# Nanobody substitutions against a Rhodovarius glyoxalase family protein

The target is a glyoxalase/bleomycin resistance/dioxygenase family protein from Rhodovarius.

Target sequence: MIGSHITFLYAENPAPCWDFYEGVLGLALARDQGRVRIYAMPGGGYLGVCQARAPRLAPMERQEGSVMLTLVVDDVPAWHARLAAHGPSPVMLSEAFRIEHFFLQDPAGHVVEVQRFLEPLP

Starting nanobody, numbered sequentially like the target: QVQLVESGGGSVQAGGSLRLSCAASGSTYSGPIMAWFRQAPGKGREGVAVINGSTTYSDAVKGRFTISQDNAKNTLYLQMNSLKPEDTAMYYCAARVLIVEDPDSPPPKVKEYWGQGTQVTVSS

The two are predicted to dock like this:
Amino acid sequence: MIGSHITFLYAENPAPCWDFYEGVLGLALARDQGRVRIYAMPGGGYLGVCQARAPRLAPMERQEGSVMLTLVVDDVPAWHARLAAHGPSPVMLSEAFRIEHFFLQDPAGHVVEVQRFLEPLP
Amino acid sequence: QVQLVESGGGSVQAGGSLRLSCAASGSTYSGPIMAWFRQAPGKGREGVAVINGSTTYSDAVKGRFTISQDNAKNTLYLQMNSLKPEDTAMYYCAARVLIVEDPDSPPPKVKEYWGQGTQVTVSS
């Protein structure tokens, strides 16, 4: 049985990201291993932010990667206002996907989506 | 399209100050990660300072350079104090932006834009 998951993000200089996820987003620090910090998600699972061991790949490759971090919240406009200093996109409604959402970049350039479902997931 | 135009470069003696400006124009997009890079002759391009909600500096400039921005004017600044001959380089403004074209077609596209550069020369 798969018991949980951890998603790792990598940054050459992770400290600004640690400040963002821990300080701005308020994620609970579950473990600090020096070059990596692991945050517990309130709904289960973990997010890790790790120092990259080698120079990171070109930003375009990371920006267009096959993985995107999506944070599910109760109040999208409130989070949009809270994140105003971090350059979020406008809040948008997708009737096709039944979500309210916006996007931003973390300090290392990872694309982050903040959304709620118009209908809760089972 | 986004255009970035740097200005404020020039020649100064060691210990002097310069303020670089980067004016952004063109299509509207989500608030970017803005940065200054520099390239000295015969060397690779290196990051100097980044701003996105907070500021980050390379070790070489920390305490001497200050990045700031005026979002209402779409202008990025680099205040350079206590300049050293080692700071001699072409300085580039860069922006990494999100393009959200259709709320029903995630994910957003990410694009990078670069200015043409402005020369900073510091004599000993």

All structures and binding effects described here are computed predictions, not measurements.

## Arginine in place of Pro106

Is this substitution a good idea or a bad idea for binding? A good idea: predicted affinity rises sharply. In the binder's CDR3, proline reaches only target Phe97. Arginine also lies against target Ile99, His101 and Phe103, forms a salt bridge with Glu113 and hydrogen-bonds to Gln115. Its long stem and charged tip appear to suit a site where greasy and polar groups meet. This variant becomes the parent sequence.

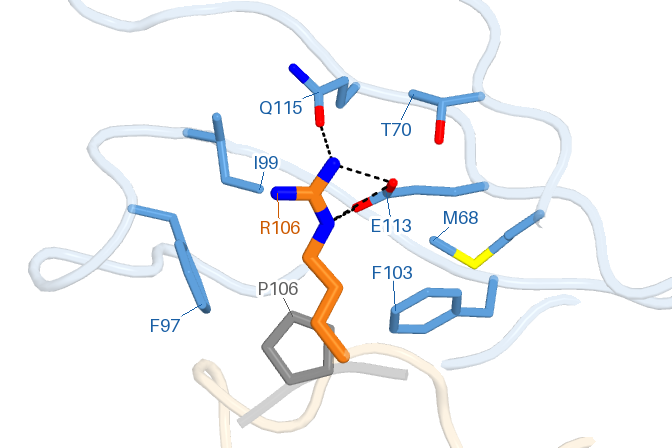
Arginine (orange) in place of Pro106 (gray), with target residues in blue, including Phe97, Glu113 and Gln115. Only one of the repeated predictions is pictured each time, with dashes for its possible hydrogen bonds; only those that persist from model to model count as bonds in the text.

## Histidine in place of Asn52, proline in place of Val100

What is the likely effect of this pair? Likely a loss in binding. His52, in CDR2, keeps asparagine's hydrogen bond to the backbone of target Gln105 and adds one to His86. Pro100, in CDR3, meets target Met92 and Phe103 just as valine does. These contacts do not explain the loss, though proline might constrain the loop unfavorably.

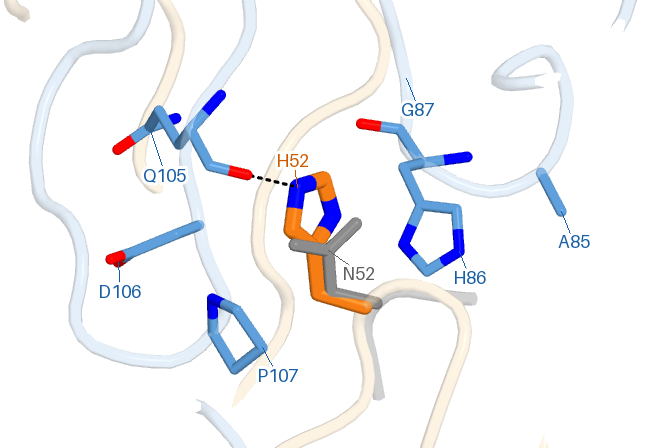
Histidine in place of Asn52, near target His86 and Gln105.

## Arginine in place of Gly53

Is arginine here likely to make the binder stickier? No, binding is likely unchanged. This CDR2 position trades a backbone hydrogen bond with target Ala85 for contact with His86. Gains and losses elsewhere may also cancel, and the parent sequence stays.

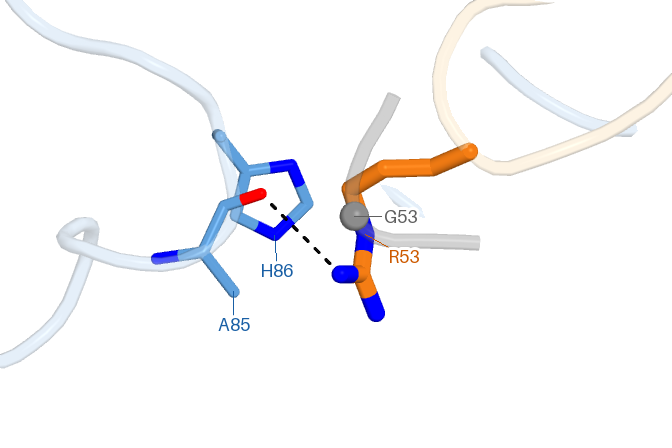
Arginine in place of Gly53, near target Ala85 and His86.

## Tryptophan in place of Asp104, valine in place of Arg106, isoleucine in place of Pro108, asparagine in place of Glu112

Is there any binding benefit from these CDR3 substitutions? None; together they are a predicted liability. Val106 retains only target Phe97, Trp104 loses the hydrogen bond to target Ser94, and Ile108 lets go of target Val111. Asn112 gains a hold on target Met60, apparently too little to compensate.

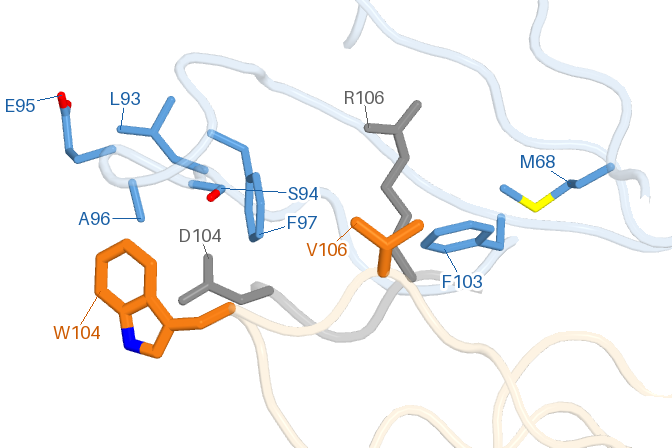
Valine in place of Arg106 and tryptophan in place of Asp104, near target Ser94, Ala96 and Phe97.

## Isoleucine in place of Leu98, glycine in place of Asp102

Is this a better binder, a worse one or an equivalent? Equivalent, by prediction. Ile98 covers the same target strand residues as leucine: Phe103, Leu104 and Gln105. Binder position 102 only grazes target Met92 either way. The similar hydrophobic side chain seems tolerated, but neither substitution is kept.

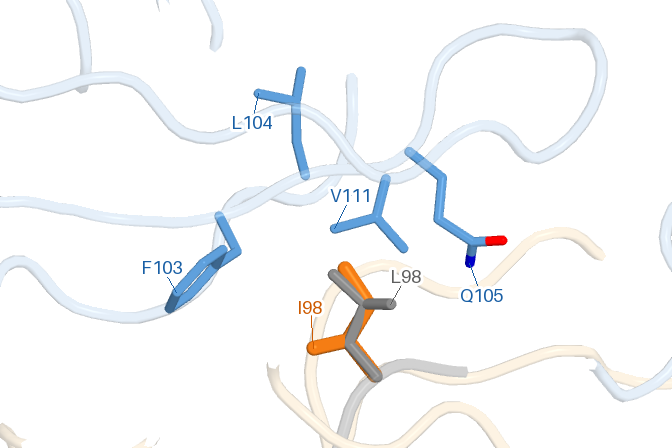
Isoleucine in place of Leu98, beside target Phe103, Leu104, Gln105 and Val111.

## Arginine in place of Asp104, lysine in place of Pro107

Are these positive charges a good idea or a bad one? A bad one: predicted binding drops steeply. Neither new side chain finds a steady partner, so contacts with target Ser94, Ala96 and Met68 disappear. Binder Pro103 also loses its backbone hydrogen bond to target His101, suggesting a wider disturbance of CDR3.

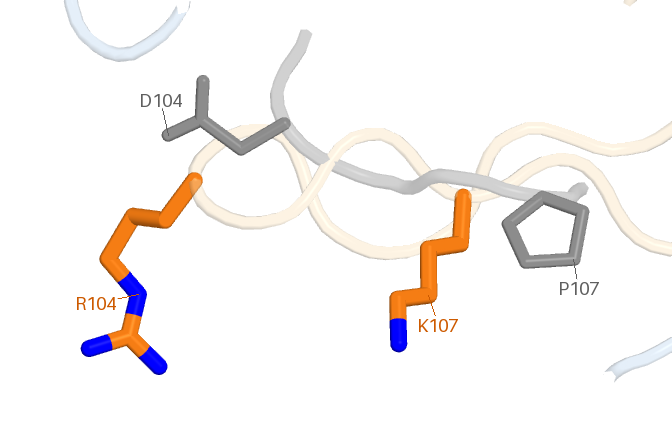
Arginine in place of Asp104 and lysine in place of Pro107, with the old binder overlaid on the new pose and no target residue close enough to draw.

## Valine in place of Ser105, isoleucine in place of Glu112

What are these substitutions likely to do? Likely bring a gain in binding. Val105, like serine, only brushes target Phe103. Glu112 hardly reaches the target, whereas isoleucine rests against target Met60, joined by binder Ala35 and framework Phe37. This hydrophobic cluster is the plausible source of the gain, although the substitutions are not tested separately. Both enter the parent sequence.

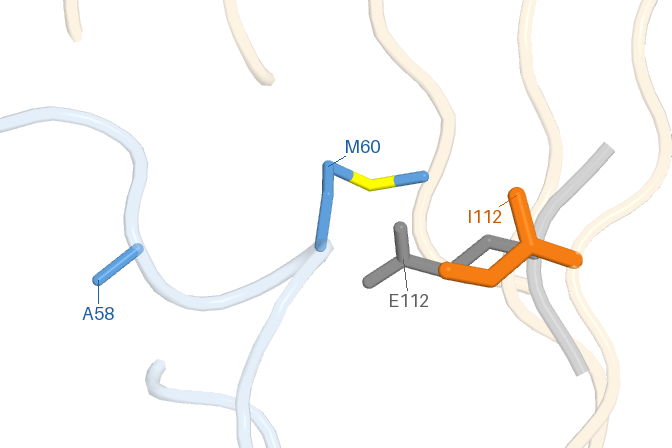
Isoleucine in place of Glu112, near target Ala58 and Met60.

## Lysine in place of Ser30, leucine in place of Gly31, threonine in place of Asp104, proline in place of Ile112

Is this variant likely to be stickier? No, likely less sticky. In CDR1, Lys30 loses serine's contact with target Ser89, and Leu31 loses glycine's backbone hydrogen bond with target Gly87, perhaps because bulk fits poorly there. Thr104 has no steady partner, and Pro112 scarcely meets target Met60. Any of these could contribute.

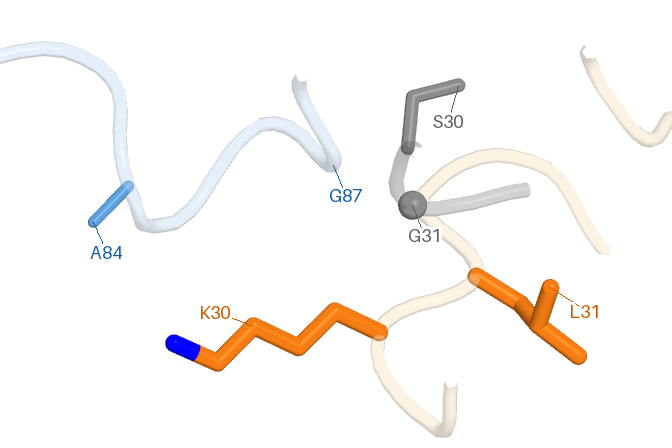
Lysine in place of Ser30 and leucine in place of Gly31, near target Ala84 and Gly87, with the old binder overlaid on the new pose.

## Histidine in place of Asn52

Does histidine alone offer any binding benefit? No predicted benefit, and no harm. The backbone hydrogen bond moves from target Pro107 to Gln105, apparently an even exchange, and is not adopted. This casts suspicion on Pro100 in the earlier pairing, though the parent sequence has since changed.

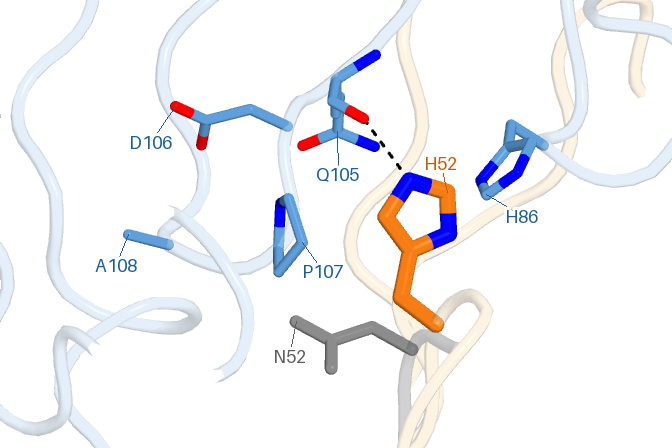
Histidine in place of Asn52, near target Gln105 and Pro107.

## Alanine in place of Gly31, valine in place of Ser54, alanine in place of Ser58, threonine in place of Arg106

Is the result better, worse or equivalent? A worse binder, by prediction. Thr106 keeps only target Phe97, giving up the salt bridge, a likely cost. Ala31 touches target Gly87 without glycine's hydrogen bond. In CDR2, Val54 adds contact with target Pro107, while Ala58 remains marginal.

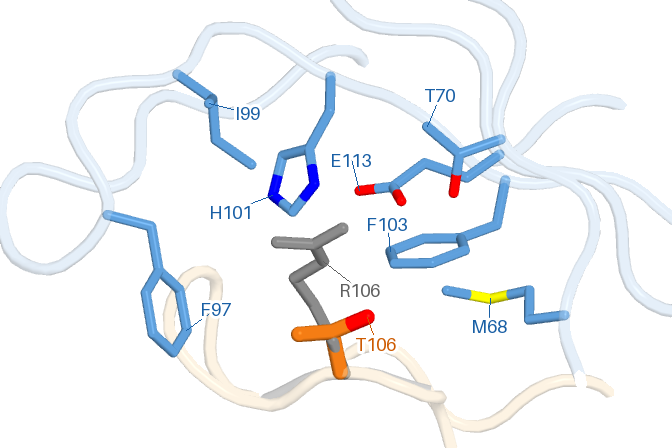
Threonine in place of Arg106, near target Phe97, Phe103 and Glu113.

## Serine in place of Tyr29, methionine in place of Ile33, histidine in place of Asn52, glycine in place of Ser58

Is this combination a good idea or a bad one? A good one: predicted affinity rises, and it becomes the parent sequence. Met33, in CDR1, keeps isoleucine's contacts with target Pro59 and Gln105 and extends to Met60, Pro107 and Gly109. His52 hydrogen-bonds to the backbone at target His86 and Gln105, while Ser29 and Gly58 make little or no contact. Since histidine alone is neutral, flexible methionine is the leading explanation, though an unisolated one.

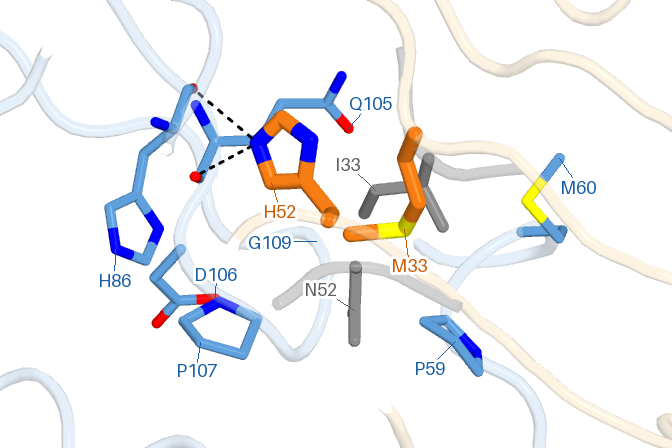
Methionine in place of Ile33 and histidine in place of Asn52, near target Pro59, Met60, His86 and Gln105.

## Glutamate in place of Met33, aspartate in place of Pro107

What is the likely effect of these acidic residues? Likely a large loss in binding. Glu33 only skims the patch methionine fills, plausibly because a carboxylate is costly to bury beside target Pro59 and Met60. Asp107 loses proline's faint contact with target Met68, and binder Arg106 and Pro108 also shed contacts.

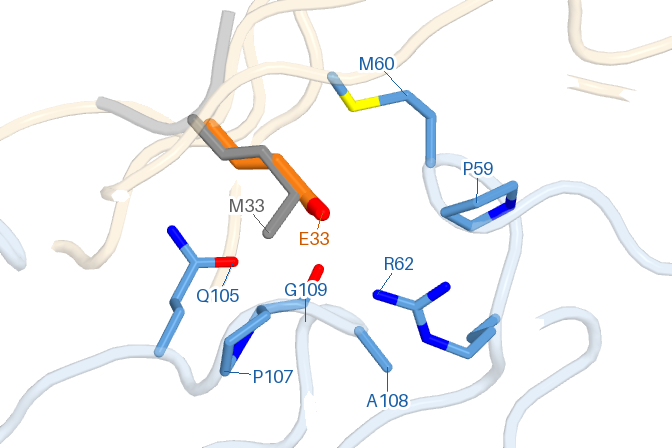
Glutamate in place of Met33, near target Pro59, Met60 and Gln105.

## Aspartate in place of Gly53, aspartate in place of Gly58, valine in place of Ala95, leucine in place of Asp104

Are these substitutions likely to make the binder stickier? No, likely far less sticky, even though Asp58 gains a salt bridge with target Arg56 and Asp53 meets target Pro107. Leu104 cannot hydrogen-bond to target Ser94, and binder His52 loses its bond to target His86. Val95, like alanine, just grazes target Met60. The blame cannot be assigned to one substitution.

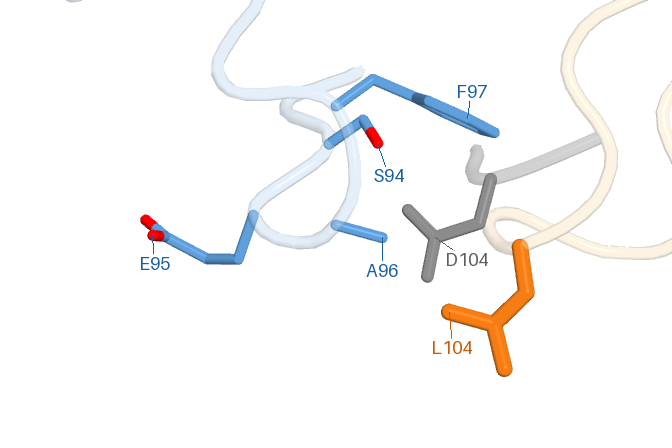
Leucine in place of Asp104, near target Ser94, Ala96 and Phe97.

## Glycine in place of Ser54, arginine in place of Glu101

Is there any binding benefit here? Yes, a predicted benefit, and both substitutions join the parent sequence. Their own contacts do not explain it: Gly54 only brushes target Pro16, and Arg101 target Met92. The effect may be indirect, since binder Thr55 gains a backbone hydrogen bond to target Asn13, and binder Met33 and Pro103 reach target Ala108 and Leu93, respectively.

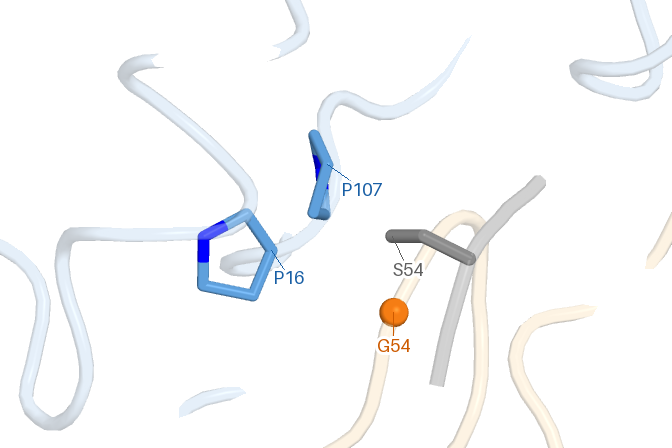
Glycine in place of Ser54, near target Pro16 and Pro107.

## Asparagine in place of Ser30, glutamine in place of Gly53, aspartate in place of Leu98, leucine in place of Arg106

Is this binder better, worse or equivalent? Predicted to be far worse, and its placement on the target is too uncertain to read new contacts. Asp98 puts charge where leucine covers target Phe103 and Val111, and Leu106 cannot form the salt bridge with target Glu113. Both are plausible causes.

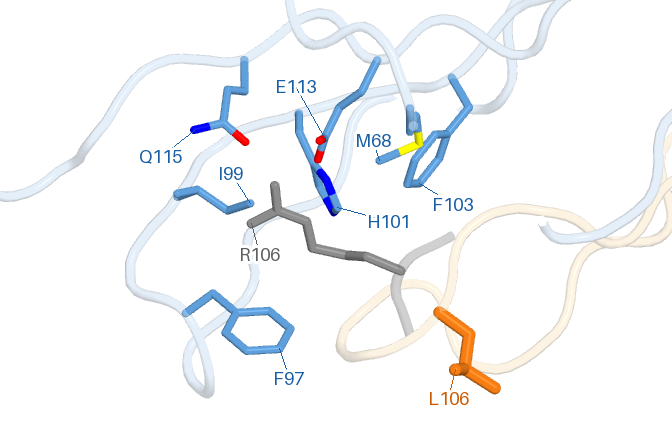
Leucine in place of Arg106, with target Phe97, Glu113 and Gln115.

## Glutamate in place of Val110

Is glutamate at this CDR3 position a good idea or a bad one? A bad one: predicted binding drops. Valine rests against target Glu64, whereas glutamate turns to target Arg62 and Val111, perhaps avoiding a like charge. Binder Arg96 ends up near the similarly charged target Arg62, and binder Ala35 and Phe37 lose target Met60. Valine stays.

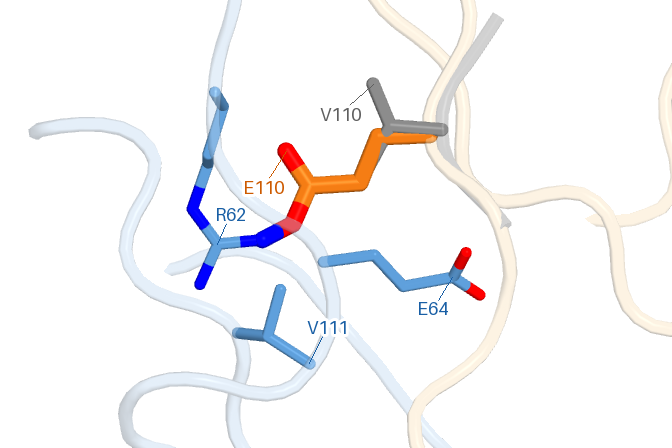
Glutamate in place of Val110, near target Arg62, Glu64 and Val111.

## What this target wants from a binder

The best design is the variant that introduces Gly54 and Arg101. It has a confidently modelled interface and is predicted to bind far better than the starting nanobody.

Its sequence: QVQLVESGGGSVQAGGSLRLSCAASGSTSSGPMMAWFRQAPGKGREGVAVIHGGTTYGDAVKGRFTISQDNAKNTLYLQMNSLKPEDTAMYYCAARVLIVRDPDVRPPKVKIYWGQGTQVTVSS

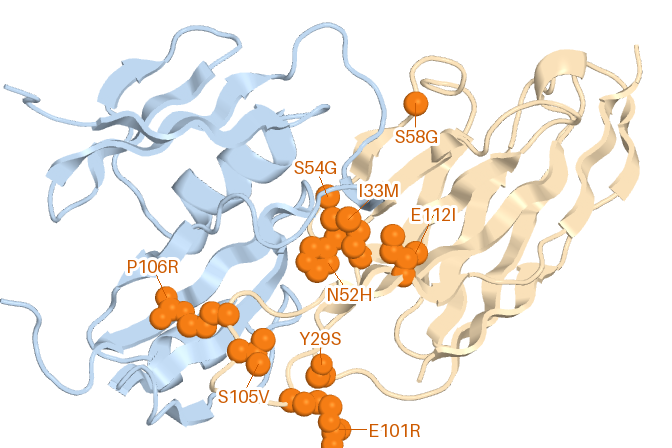
The final complex, with the target pale blue, the binder pale orange and side chains that differ from the start as orange spheres.

The predictions most clearly favor arginine at binder position 106, spanning target Phe97, Ile99 and Phe103 to reach Glu113 and Gln115. They also favor hydrophobic side chains around target Met60, supplied by binder Met33, Ala35, Phe37 and Ile112, and over target Phe103, supplied by binder Leu98, Val100 and Pro108.

Polar anchors complete the modelled interface: binder Gly31 bonds to target Gly87, binder His52 and Arg96 to target Gln105, and binder Asp104 to target Ser94. Every variant replacing Gly31, Asp104 or Arg106 fares worse, though always alongside other substitutions. Binder positions 52 and 53 tolerate some change.

The predictions argue against glutamate at binder position 110 and, less directly, against charge at 33, 98 and 107. They give no support to gaining a new salt bridge at the expense of established contacts.